# Mutating a minibinder against a TfoX N-terminal domain-containing protein

The target is a TfoX N-terminal domain-containing protein from Actinomycetota.

Target sequence: MGYDVDLADRLRAQLSRSGEPFIERAMFGGLGFMLGGHMAVAASGAGGLLLRCAPDDTEARTEASGVERFEMRGRPMNGWLHVSREVVADDEALARWVAVGTSYAAGLPPKTGEA

Starting binder sequence: SEEEEELISRLSWKEKMEIWILLSKAEDPYFDGDEEGVDEVFEDYVELARESPARYAEALKGLRLLAREPDRREFALYIARRLERAMRQ

Co-folded model of the target and the binder:
């Protein structure tokens, strides 16, 4: 299964404008955008935006329309959100949610092996 | 294969993303040398793979894709070997 190419193109354009180095990594169900070795955002294969966020912020952010968190075996999974394609169809909304993911990833220690 | 792709087609996008998210969560402790941290995430990963043949097929596909990245190949192979061993039990 592929990923939402139009969303991926929009993400690439935004990240390129920010000037922060990133790498693209294809995974099942999406195309991830890696900052400092950490996935910050991804284009979902079904549409919509996957993003990382601070674990403590996860529940509060699901109060926004079209934003949900993941659950694992009936337990909430903190630190990851999905924002619907309807919400991110708006460029300004996309930019705001992308900034949540990139700000969190940029604050993490870079992974070993970066030059 | 066509059989794997048909199985995978039965999964929702959320079910596919759960597997990807768990792999991402295991990367950090793996590269930090935190064996206990890897084991905790791996337990959840195995439980998802055991829920259905479709989830197992998706898990294997995700590991094959990840193994194509040179900086993640050893991690992907490590998880794949552990997963296959766990699934034989």
């Amino acid at each position: 299964m592929g990923y939402d190419v139009d969303l991926a193109d929009r993400l690439r354009a935004q990240l390129s404008r920010s000037g922060e180095p990133f790498i693209e990594r294809a995974m099942f169900g999406g195309l991830g955008f890696m900052l400092g070795g950490h996935m910050a955002v991804a284009a979902s294969g079904a549409g919509g935006l996957l993003l990382r966020c601070a674990p403590d912020d996860t529940e509060a952010r699901t109060e926004a329309s079209g934003v949900e968190r993941f659950e694992m075996r009936g337990r909430p999974m903190n630190g990851w959100l999905h924002v619907s394609r309807e919400v991110v169809a708006d460029d300004e909304a996309l930019a705001r949610w992308v900034a949540v993911g990139t700000s969190y990833a940029a604050g993490l220690p870079p992974k070993t092996g970066e030059a | 294969s066509e059989e794997e792709e048909e199985l995978i087609s039965r999964l929702s996008w959320k079910e596919k993303m759960e597997i990807w998210i768990l792999l991402s969560k295991a990367e950090d402790p793996y590269f930090d040398g935190d064996e206990e941290g890897v084991d905790e995430v791996f337990e959840d990963y195995v439980e998802l793979a055991r829920e259905s043949p479709a989830r197992y097929a998706e898990a294997l596909k995700g590991l094959r894709l990840l193994a194509r990245e040179p900086d993640r190949r050893e991690f992907a192979l490590y998880i794949a070997r552990r997963l296959e061993r766990a699934m034989r039990q």

All structures and effects on binding described here are computed predictions rather than measurements.

## Variant 1: p.Leu23Tyr and p.Asp71Ala

With p.Leu23Tyr and p.Asp71Ala in the binder, the modelled interface deteriorates. Neither Leu23 in helix 2 nor Asp71 in a loop has a steady partner on the target beforehand. The variant cannot be placed reliably, so its contacts offer no explanation. The starting design remains the current lead.

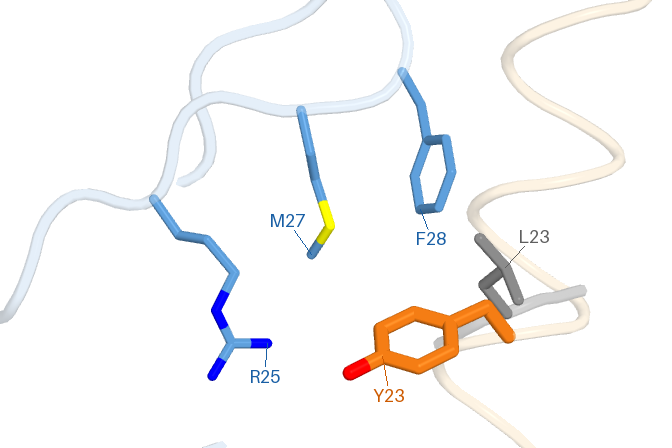
The binder's p.Leu23Tyr, with the old side chain in gray, the new one in orange, and target Arg25, Met27 and Phe28 in blue. Dashes in these pictures mark polar contacts in a single prediction; the discussion ignores those that don't recur across predictions.

## Variant 2: p.Glu18Lys and p.Glu58Ser

Combining p.Glu18Lys with p.Glu58Ser improves the modelled interface greatly. In helix 2, binder Glu18 only grazes target Glu71, a residue of the same charge. Lys18 forms a hydrogen bond to that residue's backbone and rests against target Met77, a pairing suited to lysine's amino tip and hydrocarbon stem.

In helix 4, binder Ser58 meets target Phe28, whereas Glu58 has no regular partner. Binder Lys16 and Lys61 also gain contact with that ring, although Leu22 parts from target Met72. Relief of charge repulsion and the new hydrogen bond plausibly help, but neither mutation is tested alone. Both are carried forward.

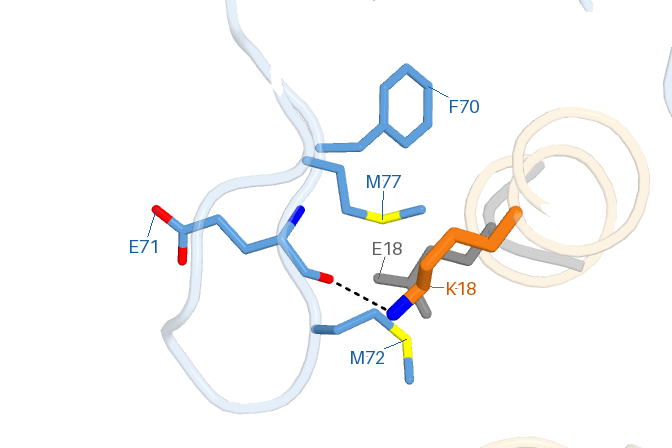
The binder's p.Glu18Lys beside target Phe70, Glu71, Met72 and Met77.

## Variant 3: p.Phe31Tyr

The modelled interface deteriorates with p.Phe31Tyr alone. Binder Phe31, in helix 2, brushes target Lys111, while Tyr31 keeps no steady contact. Elsewhere, binder Glu27 loses a salt bridge to target Arg25, and binder Lys16 and Ser58 separate from target Gly29 and Phe28, respectively. The added hydroxyl may shift how the binder sits, and the mutation is dropped.

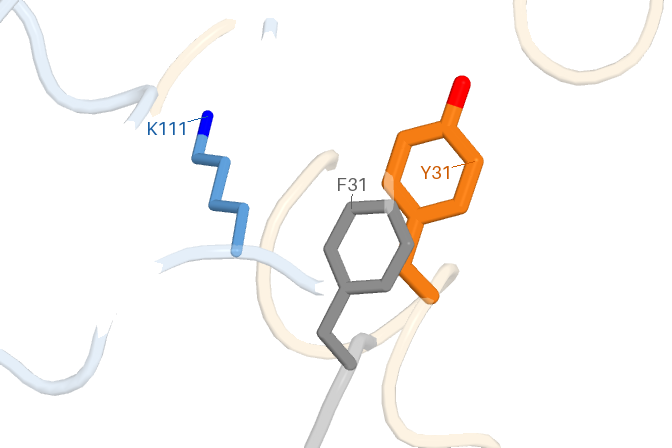
The binder's p.Phe31Tyr with target Lys111.

## Variant 4: p.Trp20Val and p.Asp28Tyr

When helix 2 receives p.Trp20Val and p.Asp28Tyr, the modelled interface deteriorates. Binder Trp20 spans target Arg25, Met27 and Phe28, but the much smaller valine no longer reaches the arginine. Binder Asp28 forms salt bridges to target Arg52 and Lys111, which tyrosine exchanges for contact with target His38 and Pro109. Either the smaller hydrophobic surface or the lost charge pairing could be responsible. The current lead stands.

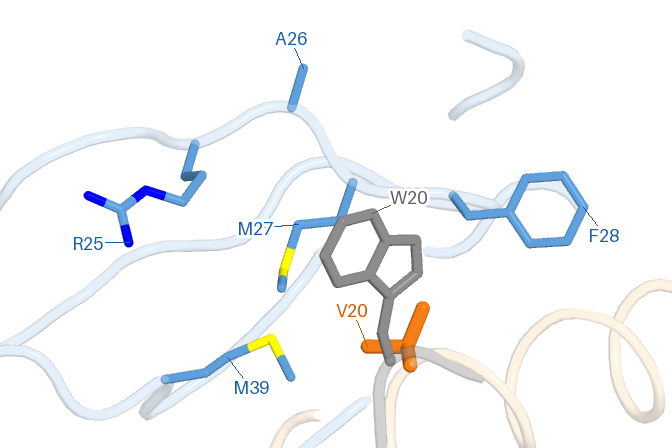
The binder's p.Trp20Val among target Arg25, Ala26, Met27, Phe28 and Met39.

## Variant 5: p.Phe31Tyr and p.Arg72Leu

Pairing p.Phe31Tyr with p.Arg72Leu makes the modelled interface deteriorate. The binder's loop residue Arg72 sits near the like charges of target Arg25 and Lys111, yet it also leans on that lysine and donates a hydrogen bond to the backbone of target Gly37. Leucine removes the charge and these contacts together, only skimming target Arg25. Since p.Phe31Tyr is already unfavorable alone in this background, the effect of the leucine is uncertain. Neither mutation is kept.

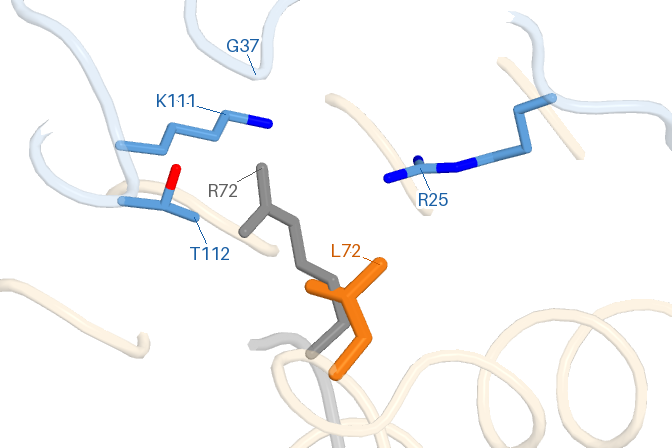
The binder's p.Arg72Leu near target Arg25, Gly37, Lys111 and Thr112.

## Variant 6: p.Ile19Leu

The single mutation p.Ile19Leu improves the modelled interface. Both side chains lie against target Phe28, so the visible differences are among their neighbors in helix 2. Binder Met17 and Leu23 now meet the same ring, and Trp20 reaches target Gly30. In exchange, binder Lys16 and Met17 leave target Gly29, and Ser58 loosens its hold on target Phe28.

Leucine branches farther from the backbone than isoleucine and is generally more comfortable in a helix, which may let this segment fit more closely around the ring. Leu19 joins the current lead.

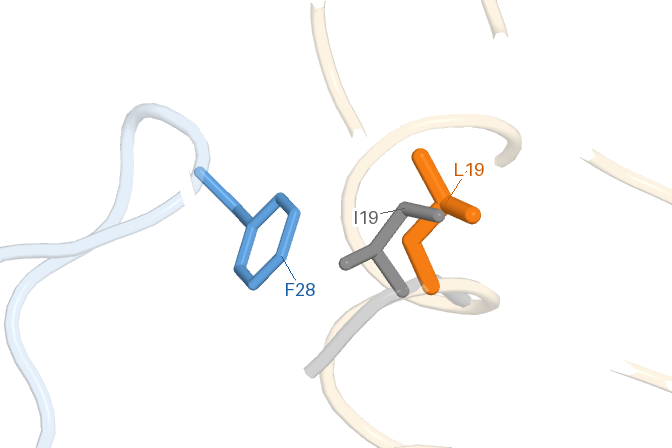
The binder's p.Ile19Leu beside target Phe28.

## Variant 7: p.Phe31Tyr and p.Glu47Ala

Together, p.Phe31Tyr and p.Glu47Ala leave the modelled interface essentially unchanged. Binder Glu47, in helix 3, lies along target Met72 and Arg73 and forms a salt bridge with the latter; alanine scarcely reaches either. Binder Tyr31 again has no steady partner. The salt bridge appears dispensable, though the contacts do not explain why the tyrosine is tolerated here. The current lead is retained.

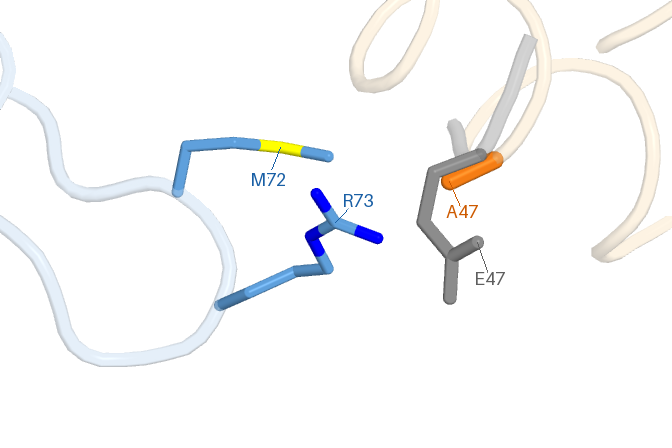
The binder's p.Glu47Ala with target Met72 and Arg73.

## Variant 8: p.Leu19Tyr and p.Ser58Phe

With p.Leu19Tyr and p.Ser58Phe, the modelled interface deteriorates sharply. Target Phe28 changes partners: it gains binder Phe58, Lys61 and Leu65 in helix 4, but loses binder positions 17, 19, 20 and 23 in helix 2. This suggests that helix 4 is a poor substitute for the hydrophobic cradle on helix 2. Either new aromatic side chain could cause the shift, and both are discarded.

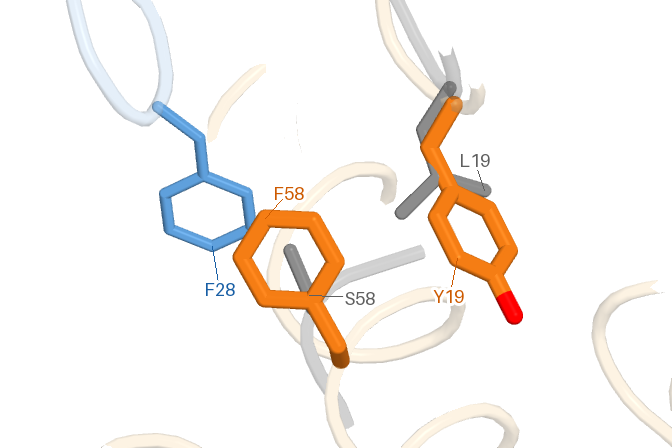
The binder's p.Ser58Phe and p.Leu19Tyr with target Phe28.

## Variant 9: p.Leu66Gly

Introducing p.Leu66Gly into helix 4 causes the modelled interface to deteriorate. Binder Leu66 rests against target Arg25 and Met27, whereas glycine retains only a faint contact with the methionine. The loss of nonpolar surface is a likely cause, and glycine's flexibility may also weaken the helix. The current lead keeps Leu66.

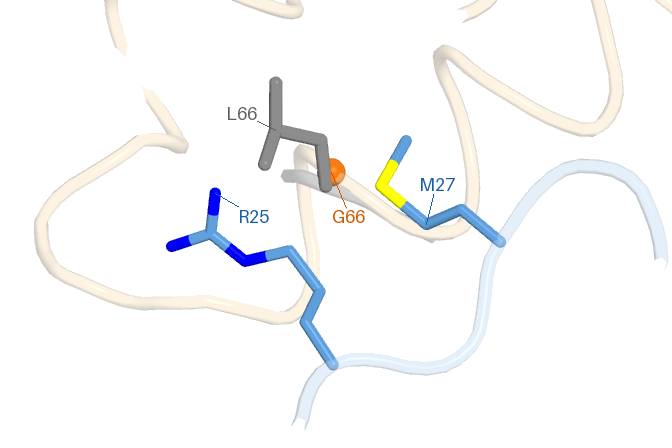
The binder's p.Leu66Gly beside target Arg25 and Met27.

## Variant 10: p.Ile21Phe and p.Asp28Leu

The mutations p.Ile21Phe and p.Asp28Leu bring a large deterioration of the modelled interface. In the current lead, binder Ile21 nestles among target Phe70, Met77 and Trp80, while binder Asp28 lightly contacts target His38 and Lys111. No dependable arrangement of the complex emerges for the variant. Phenylalanine may be too bulky for the space that isoleucine fills, but the loss of the aspartate could also matter. Both mutations are set aside.

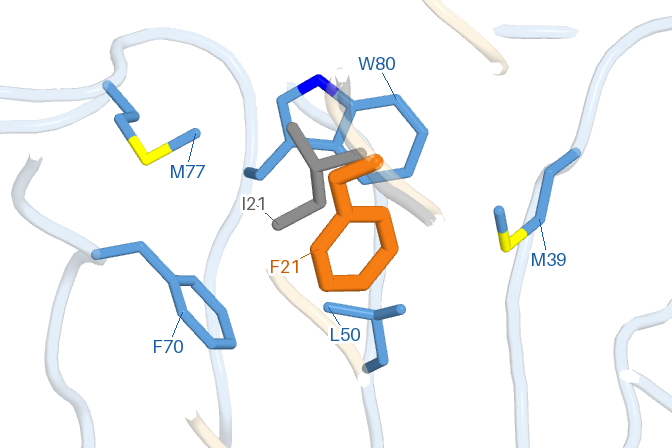
The binder's p.Ile21Phe, laid onto the earlier design's pose, with target Met39, Leu50, Phe70, Met77 and Trp80.

## Variant 11: p.Ile21Glu

On its own, p.Ile21Glu makes the modelled interface deteriorate severely. The binder's placement again becomes uncertain, and this time position 21 alone is responsible. In the earlier pose, glutamate would put a charge among target Phe70, Met77 and Trp80, where it would probably shed water without finding a countercharge. This position seems to need a nonpolar side chain of the appropriate size, and Ile21 stays.

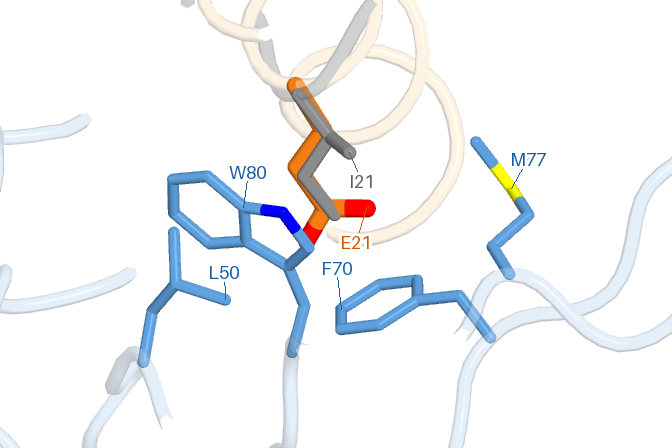
The binder's p.Ile21Glu, superimposed on the earlier design's pose, with target Leu50, Phe70, Met77 and Trp80.

## Variant 12: p.Lys16Arg and p.Glu51Leu

After p.Lys16Arg and p.Glu51Leu, the modelled interface is much the same. Binder Arg16 preserves the lysine's contact with target Phe28 and also reaches target Met1. Binder position 51, in helix 3, has no lasting contact in either form. Exchanging one long, positive side chain for another appears to offer little, and neither mutation is adopted.

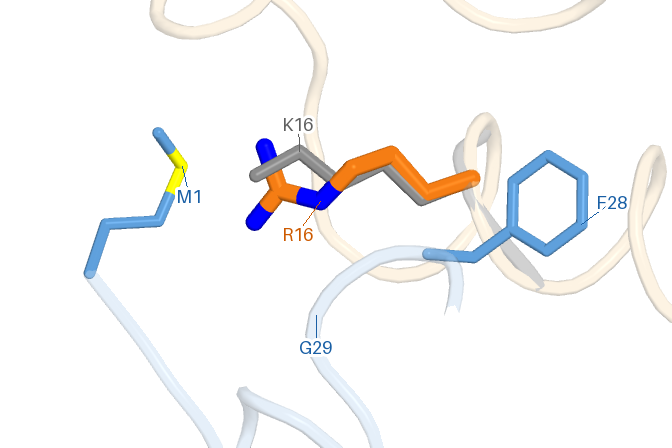
The binder's p.Lys16Arg near target Met1, Phe28 and Gly29.

## Variant 13: p.Trp20Leu and p.Ser24Ile

This variant carries p.Trp20Leu and p.Ser24Ile, and its modelled interface deteriorates. Binder Trp20 spreads across target Met27, Phe28, Gly30, Leu31, Gly32, Met39 and Ala42; of these, leucine keeps only Phe28 and Met39. One helical turn away, binder Ile24 sits more closely against target Met39 and Trp80 than serine does, while binder Leu66 loses target Met27.

A broad, flat indole probably suits this glycine-rich surface better than a smaller aliphatic group. That agrees with the valine variant, although neither isolates position 20. The current lead is unchanged.

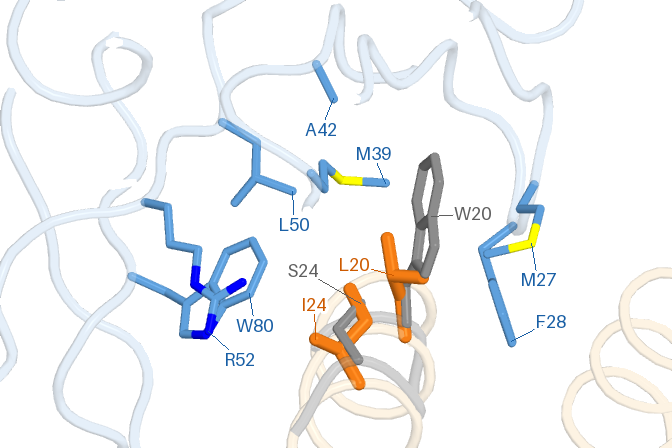
The binder's p.Trp20Leu and p.Ser24Ile among target Met27, Phe28, Met39, Ala42, Leu50, Arg52 and Trp80.

## Variant 14: p.Lys25Met and p.Glu84Arg

With p.Lys25Met and p.Glu84Arg, the modelled interface improves. In helix 2, binder Lys25 only grazes target Trp80, whereas Met25 settles against it. Binder Lys14 also gains target Phe70, and binder Asp71 gains target Thr112.

A flexible, uncharged methionine is a good partner for an aromatic ring, which offers the most direct explanation. Binder position 84, in helix 5, has no steady target contact before or after, but its charge reversal could contribute indirectly. Both mutations enter the current lead.

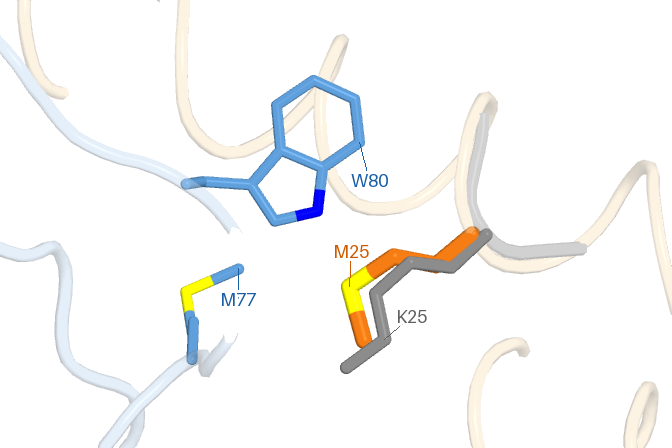
The binder's p.Lys25Met beside target Met77 and Trp80.

## Variant 15: p.Leu7Glu and p.Lys16Arg

Adding p.Leu7Glu and p.Lys16Arg leads the modelled interface to deteriorate. The contacts do not account for this: binder Arg16 stays against target Phe28 and adds a hydrogen bond to its backbone, and binder Met17 gains target Leu50. Binder position 7 has no regular target partner, so a glutamate there might instead disturb helix 1 within the binder's own fold. Neither mutation is carried forward.

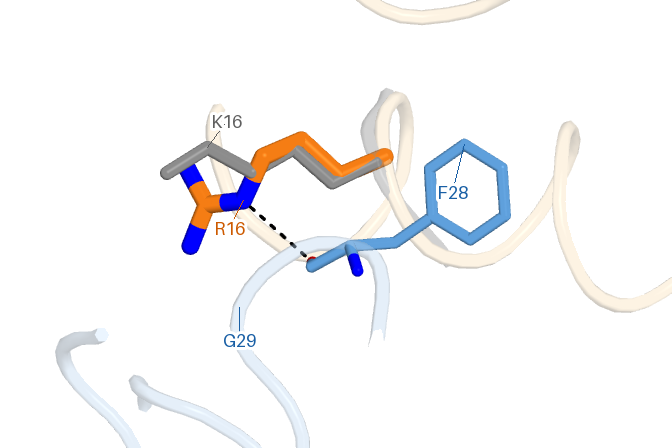
The binder's p.Lys16Arg with target Phe28 and Gly29.

## Variant 16: p.Lys16Arg and p.Glu47Ala

When p.Lys16Arg accompanies p.Glu47Ala, the modelled interface holds about level. Binder Arg16 maintains contact with target Phe28, binder position 47 gives up its salt bridge to target Arg73, and binder Asp71 leaves target Thr112. The salt bridge again looks expendable, perhaps because water competes for the charged groups. The current lead stays as it is.

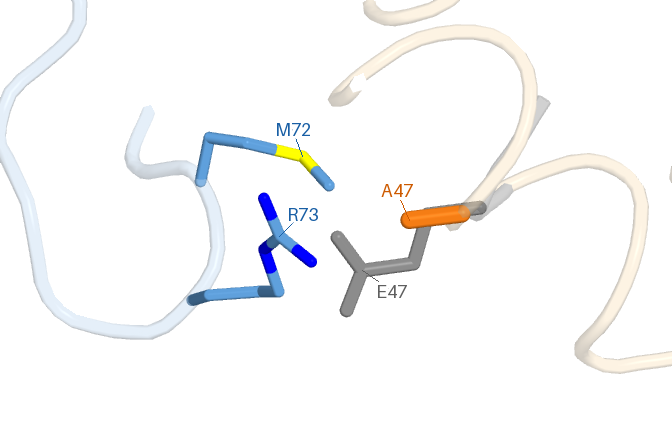
The binder's p.Glu47Ala beside target Met72 and Arg73.

## Variant 17: p.Arg68Glu

The modelled interface deteriorates greatly with p.Arg68Glu. Neither side chain at this helix 4 position makes steady contact with the target, so the effect appears indirect. Target Phe28 loses binder Met17 and Leu19 and gains binder Lys61 and Leu65, while binder Trp20 parts from target Arg25. This drift toward helix 4 resembles that of variant 8. The charge reversal may alter the binder's internal interactions or its orientation, and it is rejected.

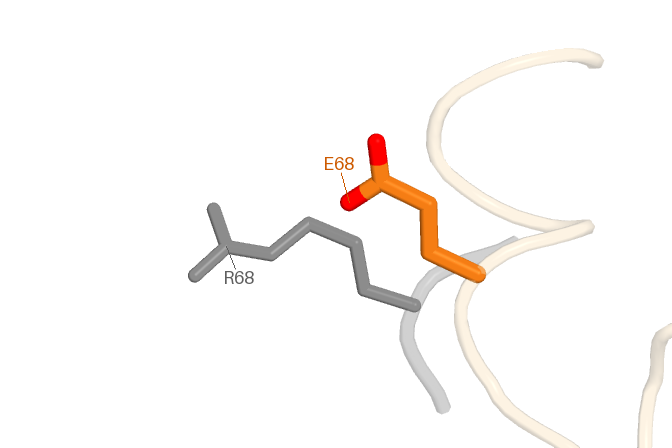
The binder's p.Arg68Glu, with no target residue close enough to be drawn.

## Variant 18: p.Lys16Arg and p.Ser24Thr

Under p.Lys16Arg and p.Ser24Thr, the modelled interface deteriorates steeply. Binder Thr24 meets target Trp80 as serine does, and binder Arg16 adds a hydrogen bond to the backbone of target Phe28. Losses appear along helix 2, however: binder Trp13, Lys18 and Phe31 separate from target Gly45, Phe70 and Lys111, respectively.

Because Arg16 is tolerated in variants 12 and 16, suspicion falls on threonine, though it is not tested alone. Like the isoleucine tried there, it branches next to the backbone and may keep the helix from lying close to the target. Neither mutation is kept.

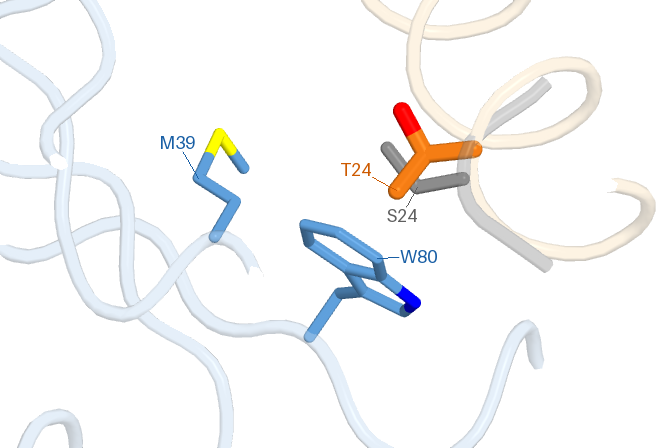
The binder's p.Ser24Thr with target Met39 and Trp80.

## The final design

The best design overall is variant 14, which carries p.Glu18Lys, p.Ile19Leu, p.Lys25Met, p.Glu58Ser and p.Glu84Arg. Its modelled interface is greatly improved over the start and is predicted with confidence.

Final binder sequence: SEEEEELISRLSWKEKMKLWILLSMAEDPYFDGDEEGVDEVFEDYVELARESPARYASALKGLRLLAREPDRREFALYIARRLRRAMRQ

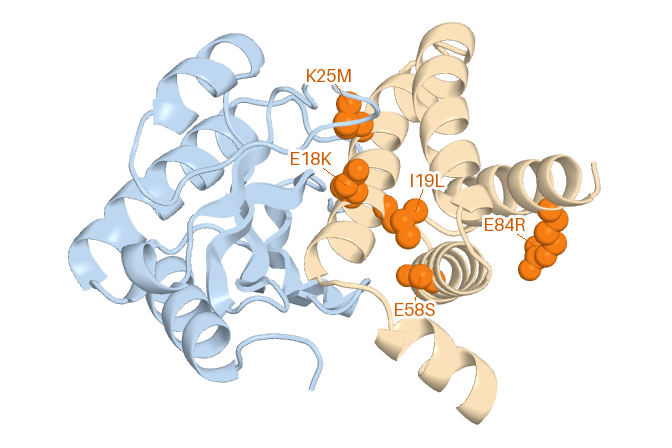
The whole final complex, with the target in pale blue, the binder in pale orange and the side chains that differ from the start as orange spheres.

## What this target wants from a binder

The predictions favor a binder whose helix 2 covers two hydrophobic regions of the target. Around target Phe28, they favor a broad aromatic side chain at binder position 20, with Met17, Leu19 and Leu23 cradling the target's ring and Leu66 supporting target Met27. At target Phe70, Met77 and Trp80, they favor isoleucine at binder position 21, probably with a small serine at 24 and a flexible, nonpolar methionine at 25. Binder Trp13 extends this surface but is untested.

Among the polar contacts, the favored design has binder Lys18 bonded to the backbone of target Glu71, and binder Glu27 and Asp28 paired with target Arg25 and Arg52. Their separate contributions are unresolved. The salt bridge from binder Glu47 seems optional, and arginine at position 16 shows no predicted advantage.

The predictions disfavor a negative charge at binder position 21, glycine at 66 and glutamate at 68, and they never favor tyrosine at 31. Less certainly, because the mutations come in pairs, they also disfavor a smaller side chain at 20, a bulky ring at 21 and branching at 24. Added contacts do not guarantee better predicted binding, particularly when they draw target Phe28 away from the binder's helix 2 and toward helix 4.